Student: The target is the bacterial CRISPR type III-B/RAMP module-associated protein Cmr5.

Its sequence is: MISQDCQRAQRAYARVTARIGGESTDKYKSFALGFPALVHSCGLAQAIAYAQAKALPEYRKDLAYVVTKEMDIETLAQKARTAELPEYRRLTRDVISAASWIKRYVEAFFEKPEEGTDE

The starting minibinder is: FDFEDFENFGDFFEFFRKGSPEAIKLFLDLVDKVEEKMGFEDFMKLIENFEEFDEEDNFEKFLQKLVDNGFEDLVEEMFEEFEKLIQ

Predicted starting complex, target first:
């Protein structure tokens, strides 16, 4: 029995590795690096709305998939806006977990900086 | 900026957290203006390292980072718009 967090790690690994060498990986990585912190700082509903406005379609699809296999970003946004506090907090943790695994894998696999360059 | 002097900060945080259309508009308006000045990647780097678990403290820290980076006027505008919404 694999924990939900481990399952999210596996889904994030699959999605991120499938994108290695793809188009727009710089922008995907930049968004992925900051998104867990955006959820932490601004709240779930605000962060999801920001992702809908600013994230690449690929990132939005991956985030929703990693949270649960069957959720799309629009459903996630609707849940964030309508959830009572206990569900809202649970969903917030689930999204942060999913986003954090995506962040870890883009750090590991996307465009490696040339020896500490701050590109 | 002194968030202690904004007596409705707790009410503002709860309004903001619930993600009503009005709260989302205030947030996106703020962030759009910040990004216009600093750029998308610099904005994402600014917020990259929040790992605290307290939502209200994190929100205050986020706004303080904006103030520290020269966006105090924008943060004040957001609070002013919030005050109009509750009038």
């Amino acid at each position: 029995m694999i924990s939900q967090d481990c399952q999210r790690a596996q889904r994030a690994y699959a999605r991120v590795t499938a994108r290695i060498g793809g188009e727009s990986t710089d922008k995907y990585k930049s968004f992925a690096l900051g998104f867990p912190a955006l959820v932490h700082s601004c709240g779930l509903a605000q962060a999801i709305a920001y992702a809908q406005a600013k994230a690449l379609p690929e990132y939005r699809k991956d985030l929703a998939y990693v949270v649960t296999k069957e959720m799309d970003i629009e459903t996630l946004a609707q849940k964030a806006r309508t959830a009572e506090l206990p569900e809202y907090r649970r969903l917030t943790r689930d999204v942060i977990s999913a986003a954090s695994w995506i962040k870890r894998y883009v750090e590991a696999f996307f465009e490696k900086p040339e020896e500490g360059t701050d590109e | 900026f002194d968030f202690e002097d904004f007596e409705n900060f707790g009410d503002f945080f709860e309004f903001f957290r619930k993600g009503s259309p009005e709260a989302i508009k205030l947030f996106l308006d703020l962030v759009d203006k910040v990004e216009e000045k600093m750029g998308f990647e610099d904005f994402m780097k600014l917020i990259e390292n929040f790992e605290e678990f307290d939502e209200e403290d994190n929100f205050e820290k986020f706004l303080q980072k904006l103030v520290d980076n020269g966006f105090e006027d924008l943060v004040e505008e957001m609070f002013e718009e919030f005050e109009k919404l509750i009038q």

Every structure and effect here is a computed prediction, with no experiment to confirm it.

What does E35L+M44L do to the binder?

Tutor: It scores below the starting design, which remains the reference. Binder Glu35 lies against target Tyr50, hydrogen bonds to it, and forms a salt bridge with target Lys54. Leucine can make neither polar interaction and only grazes the ring. Binder Met44 spans the target's Phe31, Gly34 and Tyr50, while the branched Leu44 keeps just Gly34. Either loss could be responsible.

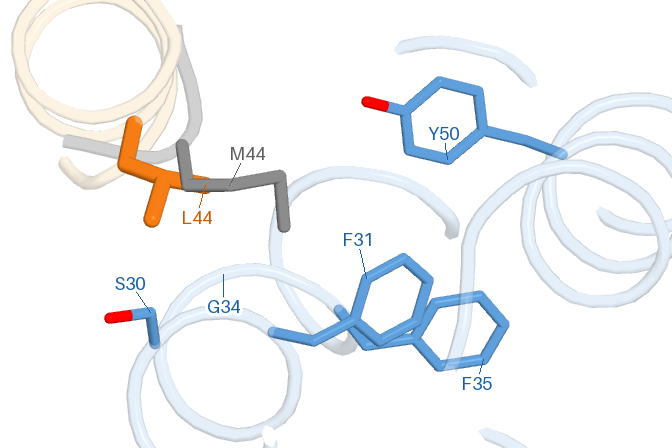
M44L is shown near target Phe31, Gly34 and Tyr50, with the old side chain in gray, the new one in orange and target residues in blue. Each close-up shows one of several predicted models, with close polar atoms joined by dashes; the description keeps to bonds found in a majority of the models.

Student: How about K18M+N58F?

Tutor: That design scores about level with the reference, so it is set aside. Binder position 18 only brushes target Arg81, whether lysine or methionine. Binder Asn58 rests on target Ser41, and the larger Phe58 covers the target from His40 through Gly43. The wider contact brings no evident benefit.

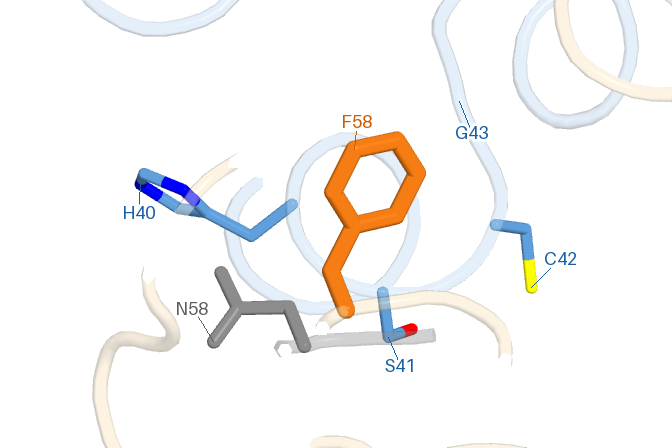
N58F is shown with target His40, Ser41, Cys42 and Gly43.

Student: What happens with F27H+E35K?

Tutor: It scores far below the reference. The binder can no longer be placed reliably, so only the old contacts offer clues. Binder Phe27 sits against target Cys42, Gln46 and Tyr50, where a smaller, more polar histidine may fit poorly. E35K puts a positive charge where glutamate pairs with the target's positive Lys54, which may turn attraction into repulsion.

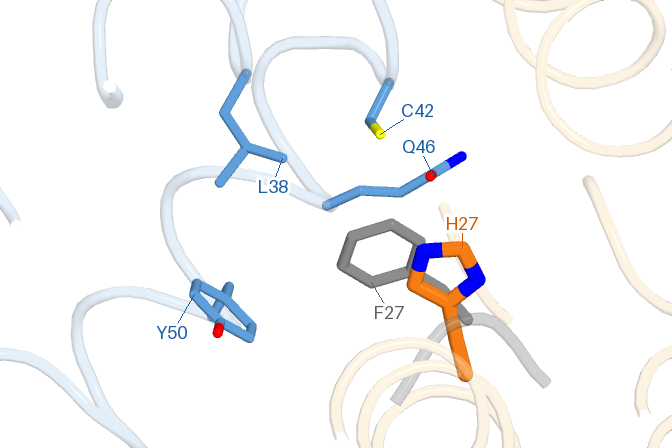
F27H is shown with target Leu38, Cys42, Gln46 and Tyr50.

Student: And K18A+E48M?

Tutor: The pair is computed to be roughly neutral, and the reference stays. Binder Ala18, like the lysine, hardly meets target Arg81. Binder Met48 keeps the glutamate's contact with target Leu33 and removes a negative charge near target Glu107. Any relief may be offset as binder Arg17 loses its backbone hydrogen bond to target Tyr88.

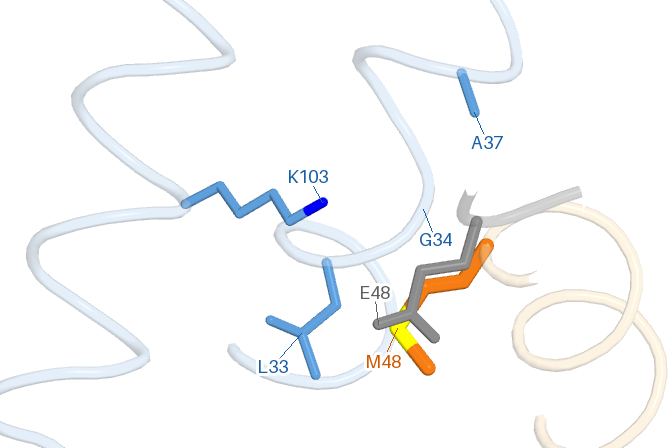
E48M appears beside target Leu33, Gly34, Ala37 and Lys103.

Student: What does F40Q+F50L do?

Tutor: It scores above the reference and replaces it, so both mutations carry forward. Binder Phe40 lies on target Phe31 and binder Phe50 on target Ser41, yet their replacements make only glancing contacts. Elsewhere, binder Phe27 gains target Leu38 and binder Met44 gains target Phe35. Removing bulky rings may let these neighbors settle into hydrophobic surface, though neither mutation can take the credit alone.

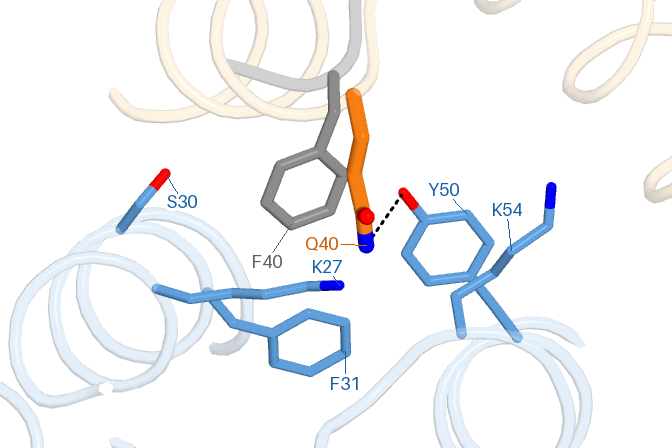
F40Q is shown with target Phe31, Tyr50 and Lys54.

Student: How does L28Q+E51D compare?

Tutor: It is computed to be unfavorable against the new reference. Binder Leu28 covers target Ala49 and Tyr50, and glutamine trades that nonpolar contact for a hydrogen bond to the Ala49 backbone. Binder Glu51 forms a salt bridge with target Lys103, whereas aspartate, one carbon shorter, finds no lasting partner. Keeping a charge may not be enough if it cannot reach.

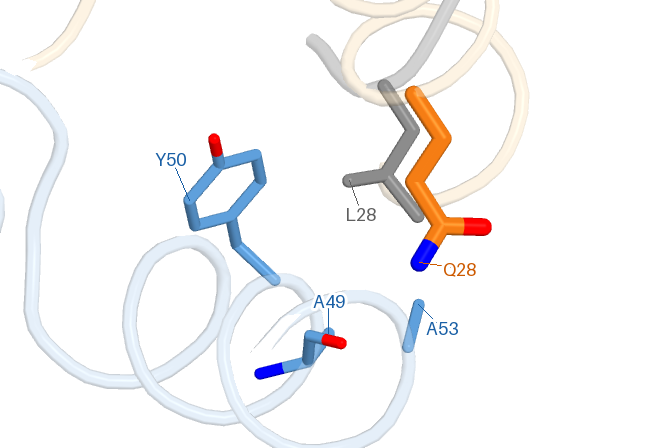
L28Q appears with target Ala49, Tyr50 and Ala53.

Student: What about F27R+L28M?

Tutor: This design is computed to be strongly unfavorable, and no dependable bound arrangement emerges. In the reference, binder Phe27 nestles against target Leu38, Cys42 and Gln46, while binder Leu28 meets target Ala49 and Tyr50. Burying arginine's charge there is plausibly costly. Both designs that replace Phe27 fall a long way, which points to that ring, although each carries another mutation.

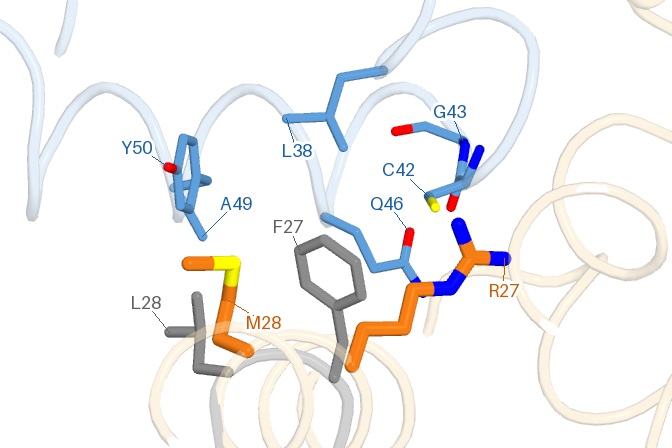
F27R+L28M is laid onto the earlier design's pose, near target Leu38, Cys42, Gln46, Ala49 and Tyr50.

Student: And I47L+E48F?

Tutor: That scores below the reference. Binder Ile47 touches target Ala37 and Leu38, but leucine, branching farther out, retains only Leu38. At binder position 48, phenylalanine keeps target Leu33 and adds target Lys103. Meanwhile, binder Met44 loses target Phe35, so the new shapes may disturb the fit nearby.

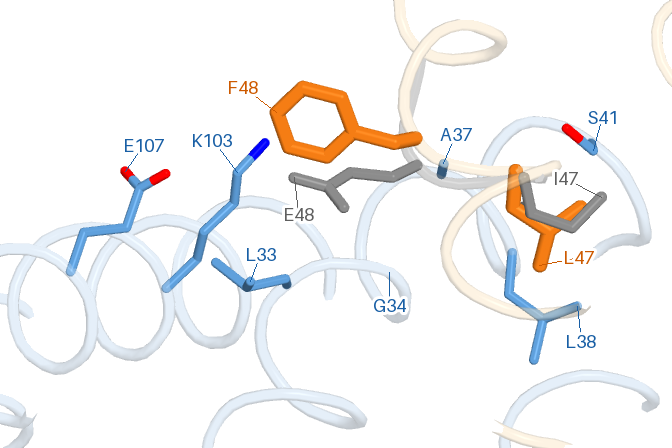
I47L+E48F is shown with target Leu33, Ala37, Leu38 and Lys103.

Student: What comes of I47V+N58A?

Tutor: The pair is computed to be favorable, and both mutations join the reference. Binder Val47 sits on target Gly34, in place of isoleucine's Ala37 and Leu38. Binder Ala58 keeps target Ser41 but gives up His40. New hydrogen bonds link binder Arg17 to the target's His40 backbone and binder Asn49 to target Lys103, while binder Phe43 reaches target Leu38. The smaller side chains may together allow a closer approach.

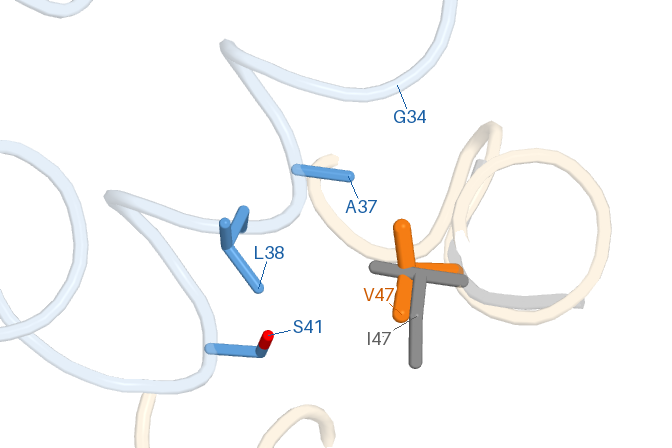
I47V appears beside target Gly34, Ala37, Leu38 and Ser41.

Student: How does M44Y+F59Y fare?

Tutor: It scores below the updated reference. Flexible binder Met44 fits across target Phe31, Gly34, Phe35 and Tyr50. Tyrosine picks up target Ser30 but loses Gly34 and Phe35. Binder Tyr59 also keeps little of phenylalanine's contact with target Ser41. Like leucine earlier, tyrosine may follow the surface less well than Met44, though neither substitution is tested alone.

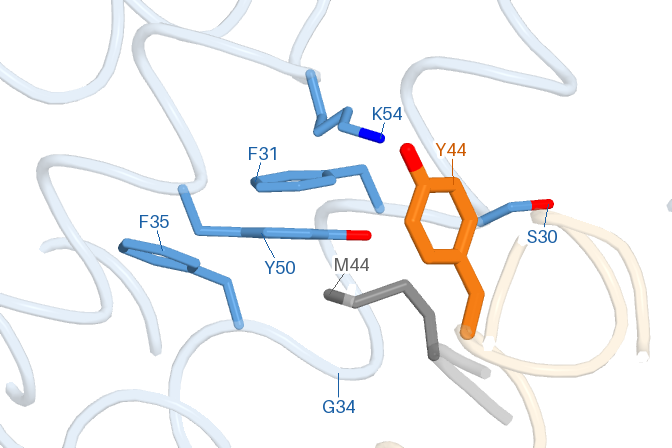
M44Y is shown with target Ser30, Phe31, Gly34, Phe35 and Tyr50.

Student: What about E48A+F59L?

Tutor: There is essentially no computed change, so neither is kept. Binder Ala48 still touches target Leu33, while binder Leu59 only skims target Ser41, where phenylalanine rests. Binder Arg17 loses its hydrogen bonds with target His40 and Tyr88, suggesting that these are dispensable here.

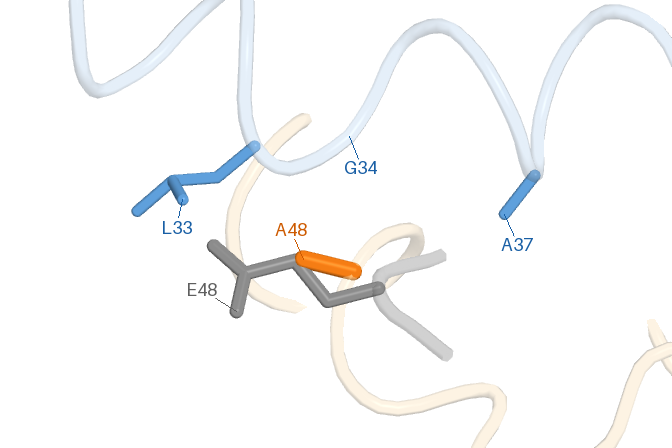
E48A appears with target Leu33, Gly34 and Ala37.

Student: And F43L+K45H?

Tutor: It scores on a par with the reference, which stands. Binder Phe43 lies against target Leu38 and Tyr50, whereas leucine scarcely reaches Tyr50. Binder His45 loses lysine's faint contact with target Glu115. New contacts, such as binder Gln40 on target Phe31, might compensate, but the tie has no clear explanation.

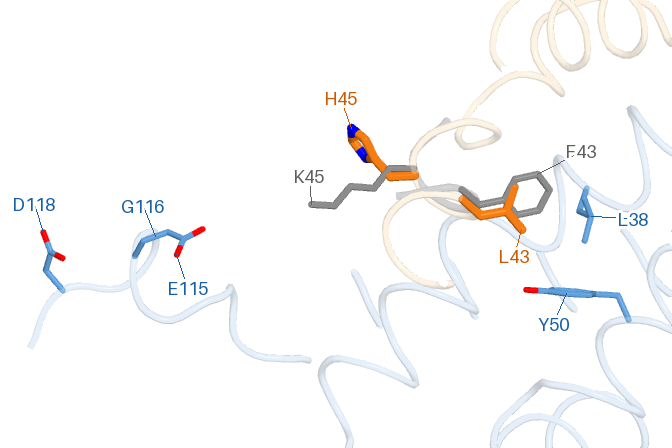
F43L+K45H is shown with target Leu38, Tyr50 and Glu115.

Student: What does I24T+F59L give?

Tutor: It is computed to be about neutral and is not adopted. Binder Ile24 leans on target Ala45 and Gln46, which the smaller threonine touches only lightly. Binder Leu59 this time preserves the contact with target Ser41. Both positions seem to tolerate less bulk.

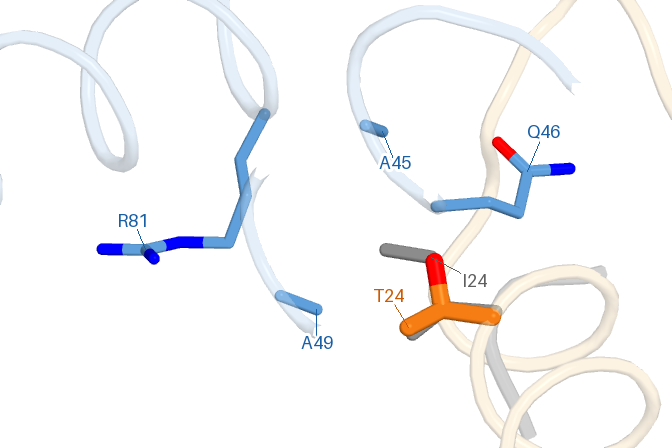
I24T appears beside target Ala45, Gln46, Ala49 and Arg81.

Student: How about F43V+F59Y?

Tutor: That combination is computed to be unfavorable. Binder Val43 keeps target Tyr50 but loses target Leu38, which binder Phe27 also loses. Binder Tyr59 adds target Cys42 to its Ser41 contact. Both designs containing Tyr59 score lower, so its hydroxyl may be unwelcome, but the small valine could equally be responsible here.

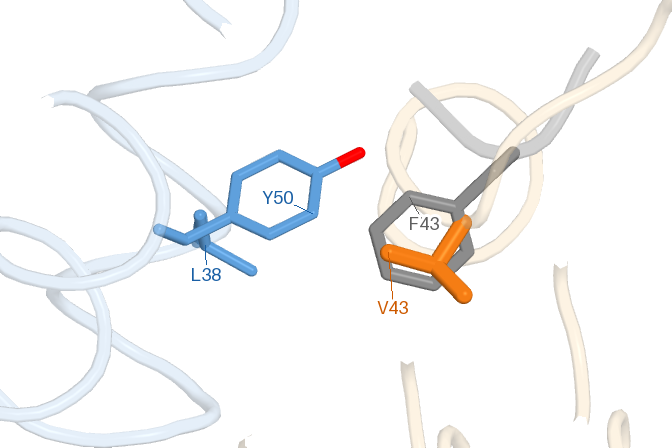
F43V is shown with target Leu38 and Tyr50.

Student: What happens with R17W+E41L?

Tutor: The design scores about the same, leaving the reference in place. Binder Trp17 gives up arginine's hydrogen bond to the target's His40 backbone, keeps its own backbone bond to target Tyr88, and lies against Tyr88 and neighboring Arg89. Binder Leu41, like the glutamate, is only just in touch with target Ser30. Added aromatic contact again brings no net gain.

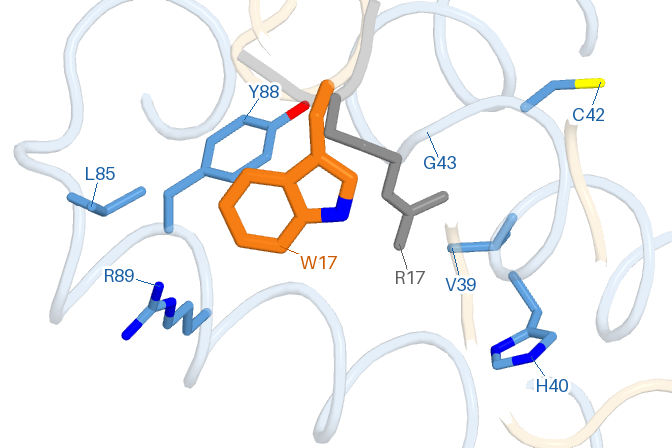
R17W appears with target His40, Tyr88 and Arg89.

Student: And R17M+E41V?

Tutor: That is computed to make little difference and is also left behind. Binder Met17 exchanges arginine's hydrogen bonds for contact with target Cys42 and Gly43, and binder Val41 stays at the fringe of target Ser30. Position 17 of the binder appears to accept quite different side chains, perhaps because each finds its own partners.

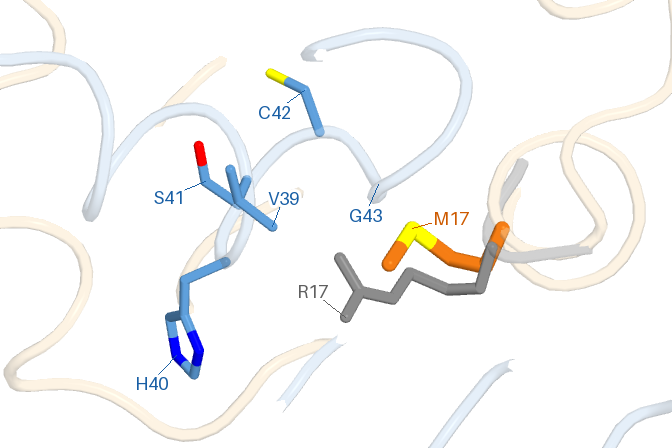
R17M is shown with target His40, Cys42 and Gly43.

Student: How does F43L+L50H compare?

Tutor: It scores below the reference. Binder Leu43 retains target Tyr50 but not Leu38. Binder Leu50 rests on target Ser41, while histidine makes only marginal contact with target Ala37, His40 and Ser41. Since F43L is tolerated alongside K45H, the more polar His50 is the likelier cause, although the combination could matter.

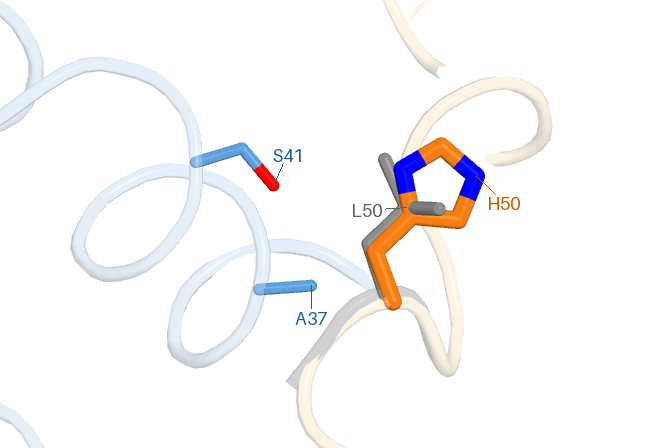
L50H appears beside target Ala37 and Ser41.

Student: What about I24T+E41D?

Tutor: It scores above the reference, and both mutations are kept. Binder Thr24 replaces isoleucine's contact against target Ala45 and Gln46 with a hydrogen bond to Gln46. Where binder Glu41 merely brushes target Ser30, Asp41 hydrogen bonds to it and forms a salt bridge with target Lys27. I24T is neutral alongside F59L, as are the designs with binder Leu41 or Val41. That suggests a well-placed short acid helps, though a contribution from threonine cannot be excluded.

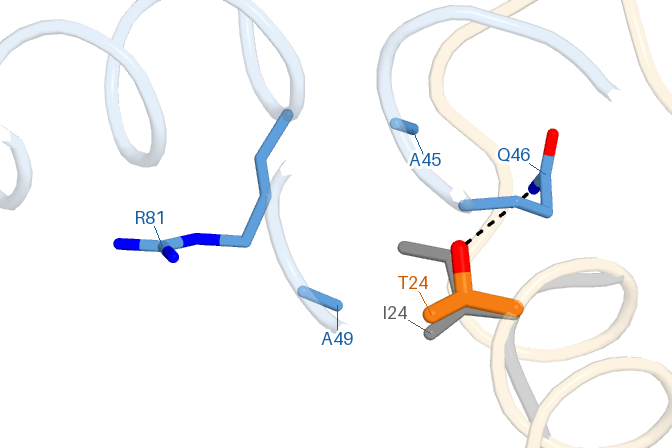
I24T is shown with target Ala45, Gln46, Ala49 and Arg81.

Student: Which design is best overall?

Tutor: The one carrying I24T+F40Q+E41D+I47V+F50L+N58A. It scores far above the start, and its interface is predicted with confidence.

Its sequence is: FDFEDFENFGDFFEFFRKGSPEATKLFLDLVDKVEEKMGQDDFMKLVENLEEFDEEDAFEKFLQKLVDNGFEDLVEEMFEEFEKLIQ

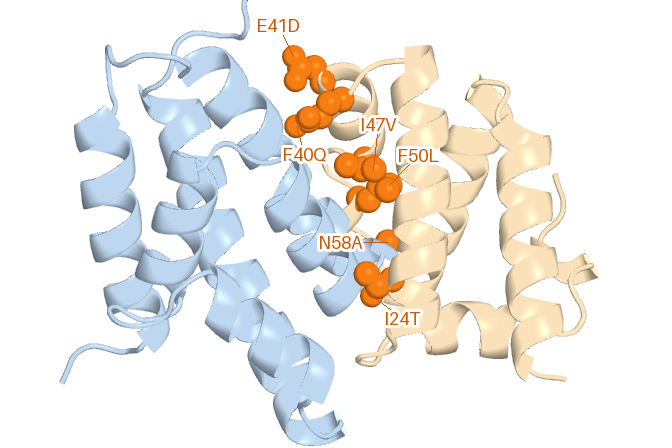
The whole final complex shows the target in pale blue and the binder in pale orange, with side chains that differ from the start as orange spheres.

Student: So what does this target want from a binder?

Tutor: The predictions favor a hydrophobic center over the target's Phe31, Gly34, Phe35, Leu38, Cys42 and Tyr50. The binder covers it with an aromatic Phe27 and a flexible Met44, supported by Leu28, Val31 and Phe43. Around these, they favor modest size in the binder, with Gln40 and Leu50 arriving together, as do Val47 and Ala58.

At the rim, they favor polar groups of suitable reach. Binder Asp32 and Glu35 pair with target Lys54, binder Asp41 with target Lys27 and Ser30, binder Glu51 with target Lys103, and binder Thr24 with target Gln46. Binder positions 17 and 18 look permissive, and 48 accepts methionine or alanine.

Because the mutations come in pairs, individual blame remains an inference. The predictions most strongly disfavor designs that put a polar or charged residue at binder position 27. They also go against designs that remove the acid at 35, shorten it at 51, replace Met44 with leucine or tyrosine, make 28 or 50 polar, combine Leu47 with Phe48, or put tyrosine at 59.